Designing a minibinder for a nuclear transport factor 2 family protein

This site mixes aromatic and aliphatic side chains with charged ones, so a binder has to cover greasy surface while reckoning with polar groups that would otherwise face water. The target is a nuclear transport factor 2 family protein from Pseudomonadota, and the binder is a helical minibinder of 76 residues. Every structure and every shift in binding described here is computed, not measured.

Target sequence: MNVQDHTAIAELAQTYFDALYEGDAAKFEAIFHADGYLHSNGGNAYAHMDVPTYLNVVRNREAPAARGEARADEVLGISFLSPTLAILTTREVFLPKLFTDVLVVVKFGDDWKIVSKAWDFTMIDQK

Starting binder sequence: SSFFTDPELAELYRKIEDIVDEYMYGEIESLEEAAEYARELVENLDDPEAAERFEEALRENGLPDVDQLVAALLYN

Predicted starting complex, target first:
Amino acid sequence: MNVQDHTAIAELAQTYFDALYEGDAAKFEAIFHADGYLHSNGGNAYAHMDVPTYLNVVRNREAPAARGEARADEVLGISFLSPTLAILTTREVFLPKLFTDVLVVVKFGDDWKIVSKAWDFTMIDQK
Amino acid sequence: SSFFTDPELAELYRKIEDIVDEYMYGEIESLEEAAEYARELVENLDDPEAAERFEEALRENGLPDVDQLVAALLYN
């Protein structure tokens, strides 16, 4: 395991959490590969979208920061599968949900980018 | 920036968000029922051109229909 790569993915995770909280599509655009894809059956509703579509959804929704919501973000793990392929697992509050995300990250040159996001969630007992 | 510059369409989007919340909190029993309520809101706009504009704005932003908007609103 390369310490610089672990640090880079940890910093990417922090950017990811900040982008979620702030509703900052530019931060997402910086860390997602443009050809990346999001898909999941969380909530028993299969959803799939490319990154440009996801960025548009983010731009149109009200951010947790605008509502003054509390944050609770956690990196559950970083698993390196090869020098250029890793799995980043996260847990974050996005009210009324507690999300668990699986992020596939791939190294392009010196930069790690998210190429795939899947998630599931549970409901938090408050709005 | 929003999908919508028209305040009426932005309000419709917010109403659909509320329907998804009702599903998540068990006030609506199924996702299919939530999707049906969302489709009905769009279909029952007084101005049928507004309904067409809403659906076109979804497509221009990568969401093929109201059902996919409902699913996307479960995302983070």
């Amino acid at each position: 395991m390369n310490v610089q790569d672990h640090t880079a993915i940890a910093e990417l995770a922090q950017t990811y959490f900040d982008a979620l909280y702030e509703g900052d599509a530019a931060k997402f655009e910086a860390i997602f590969h443009a050809d990346g894809y999001l898909h999941s059956n969380g909530g028993n509703a299969y959803a799939h979208m490319d990154v440009p579509t996801y960025l548009n959804v983010v731009r149109n929704r009200e951010a947790p920061a605008a509502r003054g919501e509390a944050r609770a973000d956690e990196v559950l793990g970083i698993s390196f599968l090869s020098p250029t392929l890793a799995i980043l697992t996260t847990r974050e509050v996005f009210l009324p949900k507690l999300f668990t995300d699986v992020l596939v990250v791939v190294k392009f040159g010196d930069d790690w980018k998210i190429v795939s996001k899947a998630w599931d969630f549970t409901m938090i007992d408050q709005k | 920036s929003s999908f919508f510059t028209d305040p009426e369409l932005a309000e419709l989007y917010r109403k659909i968000e509320d329907i998804v919340d009702e599903y998540m909190y068990g006030e609506i029993e199924s996702l299919e029922e939530a999707a049906e309520y969302a489709r009905e809101l769009v279909e029952n706009l007084d101005d049928p051109e507004a309904a067409e504009r809403f659906e076109e704005a979804l497509r221009e932003n990568g969401l093929p229909d109201v059902d996919q908007l409902v699913a996307a609103l479960l995302y983070n």

Each mutant carries a mutation in the binder and is compared with the parent sequence, meaning the best design so far.

For predicted binding, is the S1Y mutant an upgrade or a downgrade? Neither; it is a sideways move. The binder's N-terminal serine grazes target R59 and N60, whereas tyrosine rests against R59. Contacts elsewhere with target N60, A47 and L38 disappear, perhaps cancelling that gain, and the parent sequence stays.

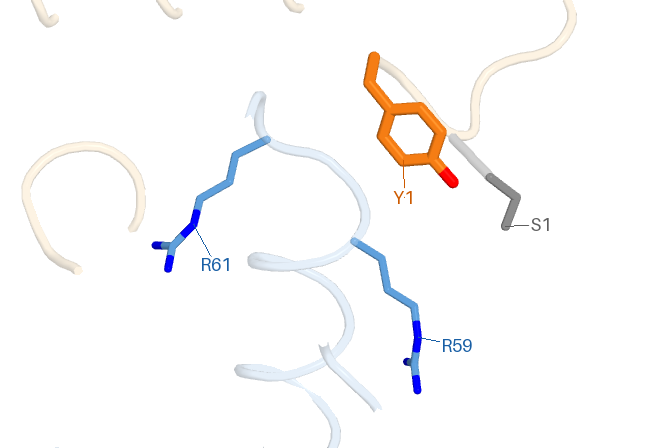
S1Y near target R59 and R61, with the old binder laid onto the new pose, the old side chain gray, the new one orange and target residues blue. Here and below, any dashes link polar atoms that lie close in one sampled model; some don't hold up in repeat predictions, and the text doesn't count them.

Is S2L predicted to harm or help the complex? Neither; it is roughly neutral and is not kept. This loop serine hydrogen-bonds to target N60, while leucine only brushes R59 and N60, which suggests the bond contributes little.

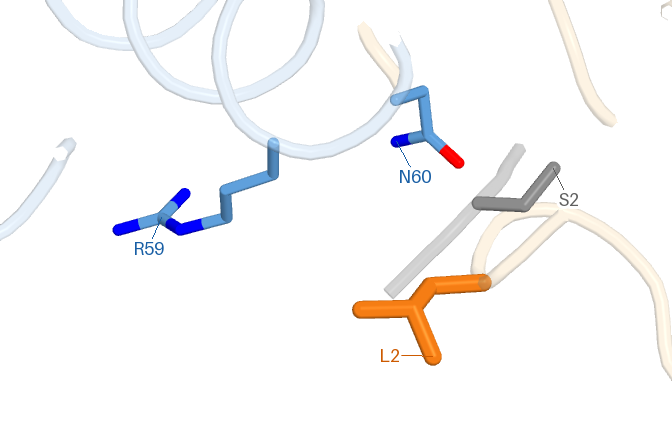
S2L beside target R59 and N60.

Does F4K raise predicted binding? It does, and F4K enters the parent sequence. Phenylalanine in the N-terminal loop hardly reaches target N60, but lysine lies against it and hydrogen-bonds to the backbone of R59. Binder N61 gains a hydrogen bond to target N60 as binder Y13 loses its own, and binder F3 leaves target N56. A flexible polar side chain may suit this polar patch better than a greasy ring.

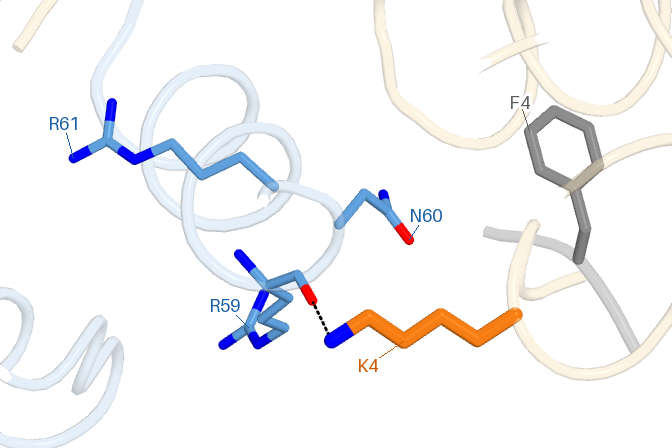
F4K near target R59, N60 and R61, with the old binder laid onto the new pose.

In the computational model, does Y13E tighten or loosen the complex? It loosens it, and the mutation is dropped. Tyrosine in the first helix leans on target N60. The glutamate mutant cannot be placed reliably, so blaming the lost ring is only a guess.

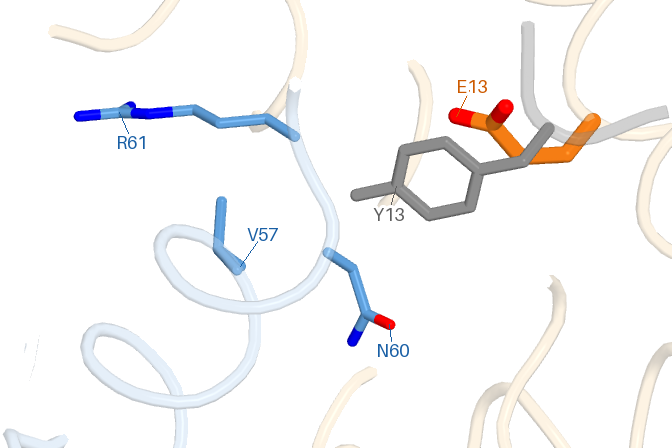
Y13E with target V57, N60 and R61.

Is N76R expected to make a better binder? No, a worse one, so asparagine stays. At the binder's C-terminus, it nestles against target L20, F94 and F99, hydrogen-bonding to E92, D101 and K117 through its side chain and to Y54 and K117 through its backbone. Arginine may be too long for this arrangement, though its modelled position is too uncertain to tell.

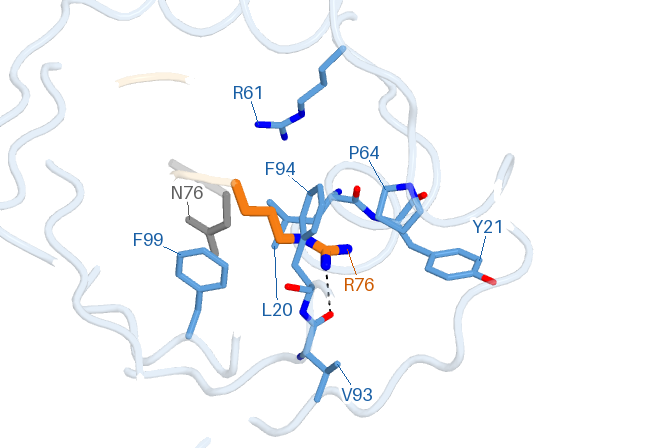
N76R among target residues including L20, F94 and F99.

Is the Y13N mutant a predicted upgrade or downgrade? A downgrade, and it is set aside. Asparagine scarcely meets target N60, where tyrosine makes firm contact, and a new contact between binder A72 and target V57 does not compensate. A small polar group seems a poor substitute for the ring.

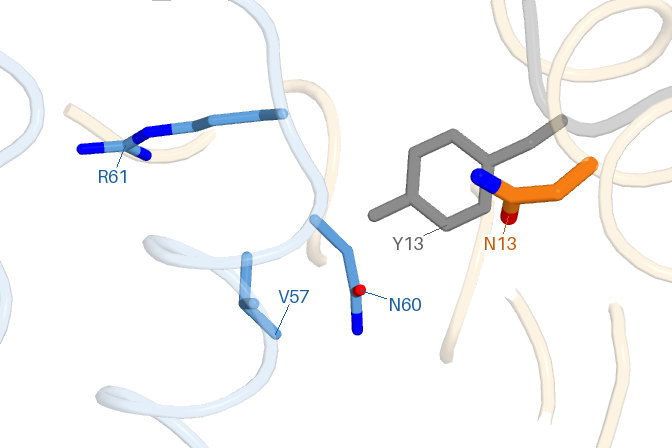
Y13N with target V57, N60 and R61.

Is L74K harmful or helpful to the modelled complex? Harmful, so leucine remains. From the fourth helix, leucine skims target A45, K97, F99, W119 and F121. Lysine instead settles on A45 and hydrogen-bonds to the backbones of G42 and A45. Those bonds may not repay the cost of putting a charge in largely hydrophobic surroundings near target K97.

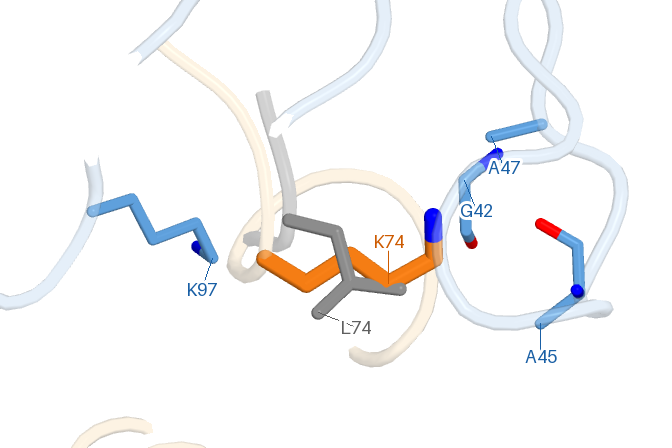
L74K with target G42, A45, A47 and K97.

Does Y75I raise computed binding? It does, by a large margin, and Y75I joins F4K in the parent sequence. Tyrosine in the C-terminal loop contacts target L38, A47, M49, Y54 and W119 and hydrogen-bonds to the A47 backbone. Isoleucine keeps M49, Y54 and W119, and its backbone bonds to target R61, while binder A72 meets target V57. A compact, branched side chain plausibly lets the tail seat better, even though it touches less of the pocket.

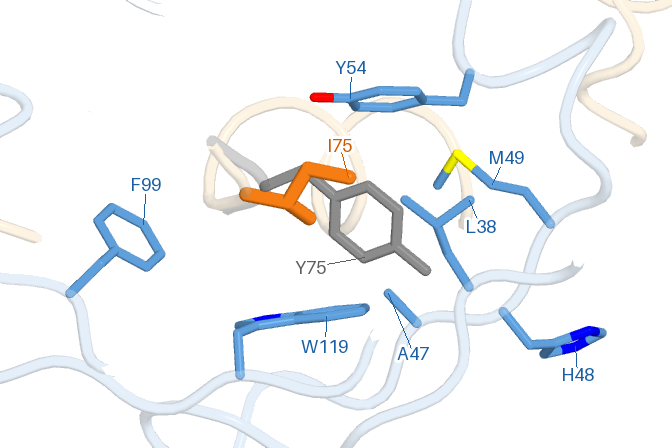
Y75I among target residues including L38, A47, M49, Y54 and W119.

Does F3S tighten or loosen the modelled complex? It loosens it and is not carried forward. This loop phenylalanine only grazes target N60, and serine makes no lasting contact. Binder K4 loses its bond to the target R59 backbone, while binder Q68 gains bonds to the backbones of target Y46 and H48, and binder A71 meets target A47. These mixed changes do not clearly explain the loss.

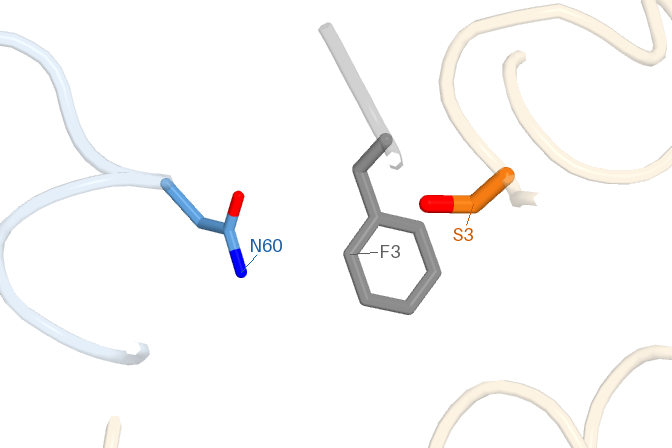
F3S beside target N60.

Is E17K predicted to make a better binder? No, it is about the same, and the parent sequence stands. Glutamate in the first helix just reaches target R61, and lysine has no stable partner on the target. Despite new hydrogen bonds elsewhere to target N60 and Y46, reversing this peripheral charge appears to matter little.

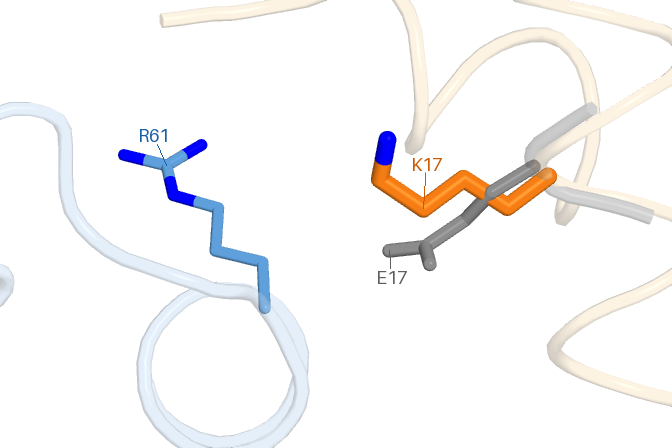
E17K beside target R61.

For computed binding, is the L63I mutant an upgrade or a downgrade? Neither, so leucine is retained. In the loop before the fourth helix, leucine presses on target T53, whereas isoleucine only skims T53 and V57. Binder A72 also loses target V57, so some slack seems tolerable along this target helix.

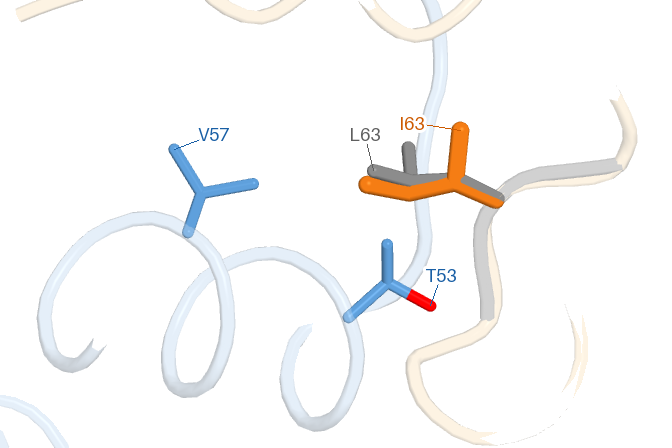
L63I with target T53 and V57.

Is N76L harmful or helpful to the predicted complex? Very harmful, and it is discarded. Leucine preserves asparagine's contacts with target L20, F94 and F99, and its backbone still makes hydrogen bonds. However, it lies against target E92 and forfeits the side-chain bonds to E92, D101 and K117. The likely penalty is covering charged groups without giving them polar partners.

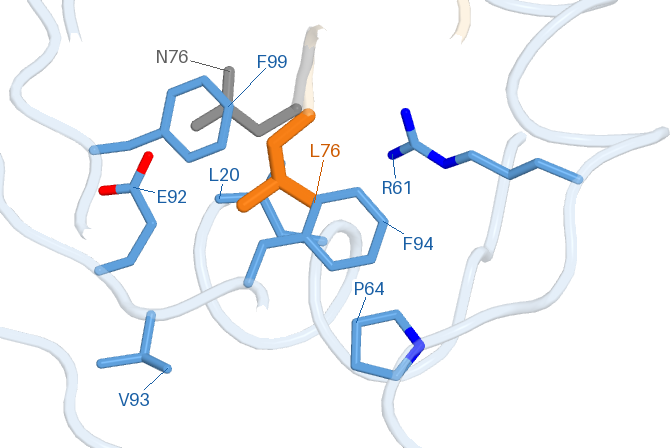
N76L among target residues including L20, E92, F94 and F99.

Does K4E raise predicted binding? It doesn't; the prediction is flat, and lysine stays. Glutamate only brushes target R59, losing lysine's bond to that backbone, while binder Q68 and A71 gain contacts along target Y46, A47 and H48. Those gains may compensate, or the earlier benefit of F4K may owe more to replacing phenylalanine with a polar residue than to positive charge.

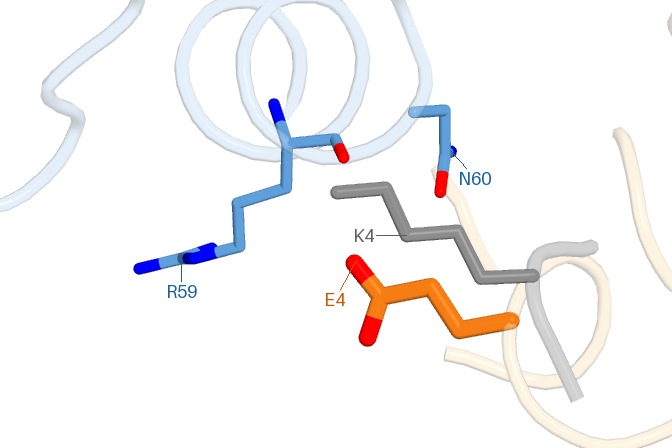
K4E beside target R59 and N60.

In the model, does I75W tighten or loosen the complex? It loosens it greatly, so isoleucine remains. Tryptophan keeps target M49 and W119 and adds L38, H39 and A47, but gives up Y54 and the backbone hydrogen bond to R61. Binder A72 also parts from target V57. As with tyrosine here, a bulky ring probably keeps the tail from seating well.

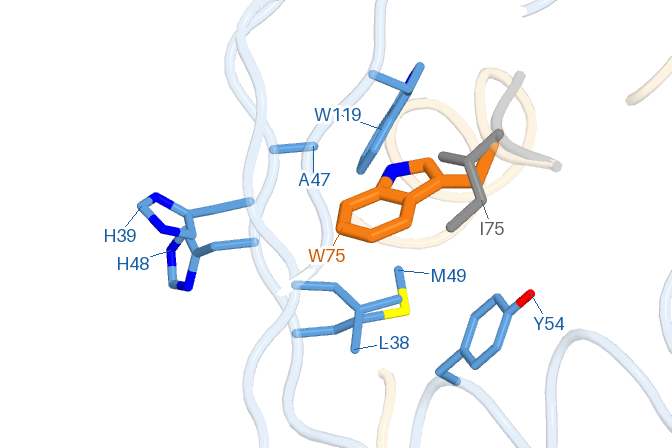
I75W among target residues including L38, H39, M49, Y54 and W119.

Is Y13L expected to make a better binder? No, a worse one, and tyrosine is kept. Leucine reduces the contact with target N60 to a light touch, although contacts appear elsewhere with target G43, Y46 and A47. With glutamate and asparagine also faring worse, tyrosine's size and shape seem to matter more than polarity or greasiness alone.

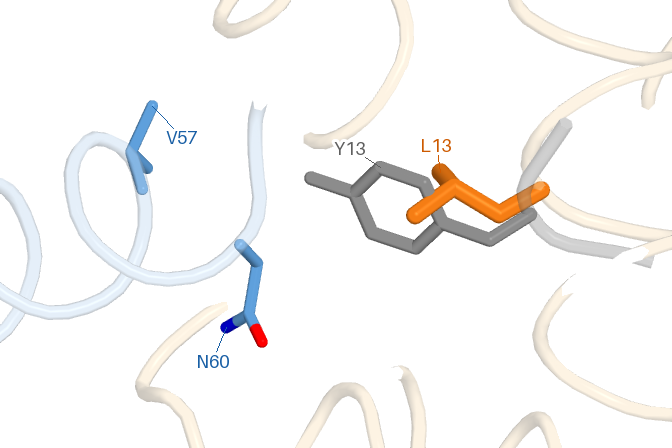
Y13L with target V57 and N60.

For predicted binding, is the L31F mutant an upgrade or a downgrade? An upgrade, and it becomes the parent sequence. From the second helix, both leucine and phenylalanine rest on target A45. Elsewhere, binder S1 gains a hydrogen bond to target N60, binder Y23 bonds to the target G43 backbone, and binder Y25 meets target M123. The larger ring may adjust how the neighboring helix sits, since the local contact alone does not explain the gain.

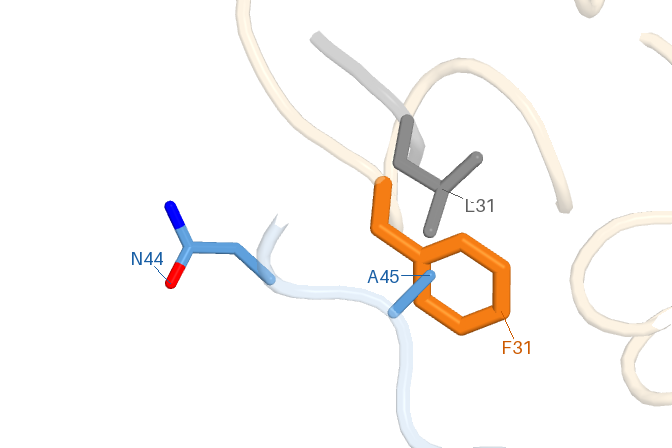
L31F beside target N44 and A45.

The best design overall is F4K/L31F/Y75I, which is predicted to bind far better than the starting design and has a confidently modelled interface.

Final binder sequence: SSFKTDPELAELYRKIEDIVDEYMYGEIESFEEAAEYARELVENLDDPEAAERFEEALRENGLPDVDQLVAALLIN

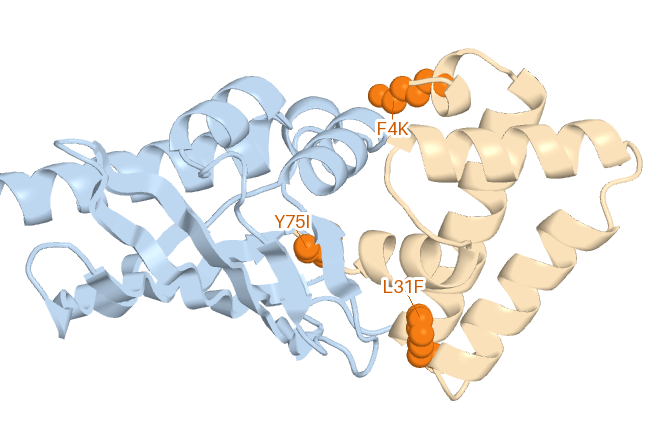
The whole final complex, with the target pale blue, the binder pale orange and the side chains of F4K/L31F/Y75I as orange spheres.

The predictions favor a binder anchored by its C-terminal tail. Position 75 does best with compact, hydrophobic isoleucine against target Y54 and W119. Position 76 does best with asparagine, which fits beside target L20, F94 and F99 while hydrogen-bonding to E92, D101 and K117. Around that anchor, the models prefer leucine at 74, phenylalanine at 3 and 31, tyrosine at 13 and a flexible polar residue at 4. Binder M24 and Y25 also cover target P96 and M123, though no mutant tests them.

The predictions argue against large aromatics at binder position 75, leucine or arginine at 76, lysine at 74 and smaller replacements for the rings at 3 and 13. At this site, they reward a side chain that matches the local shape and polarity over one that simply adds contacts.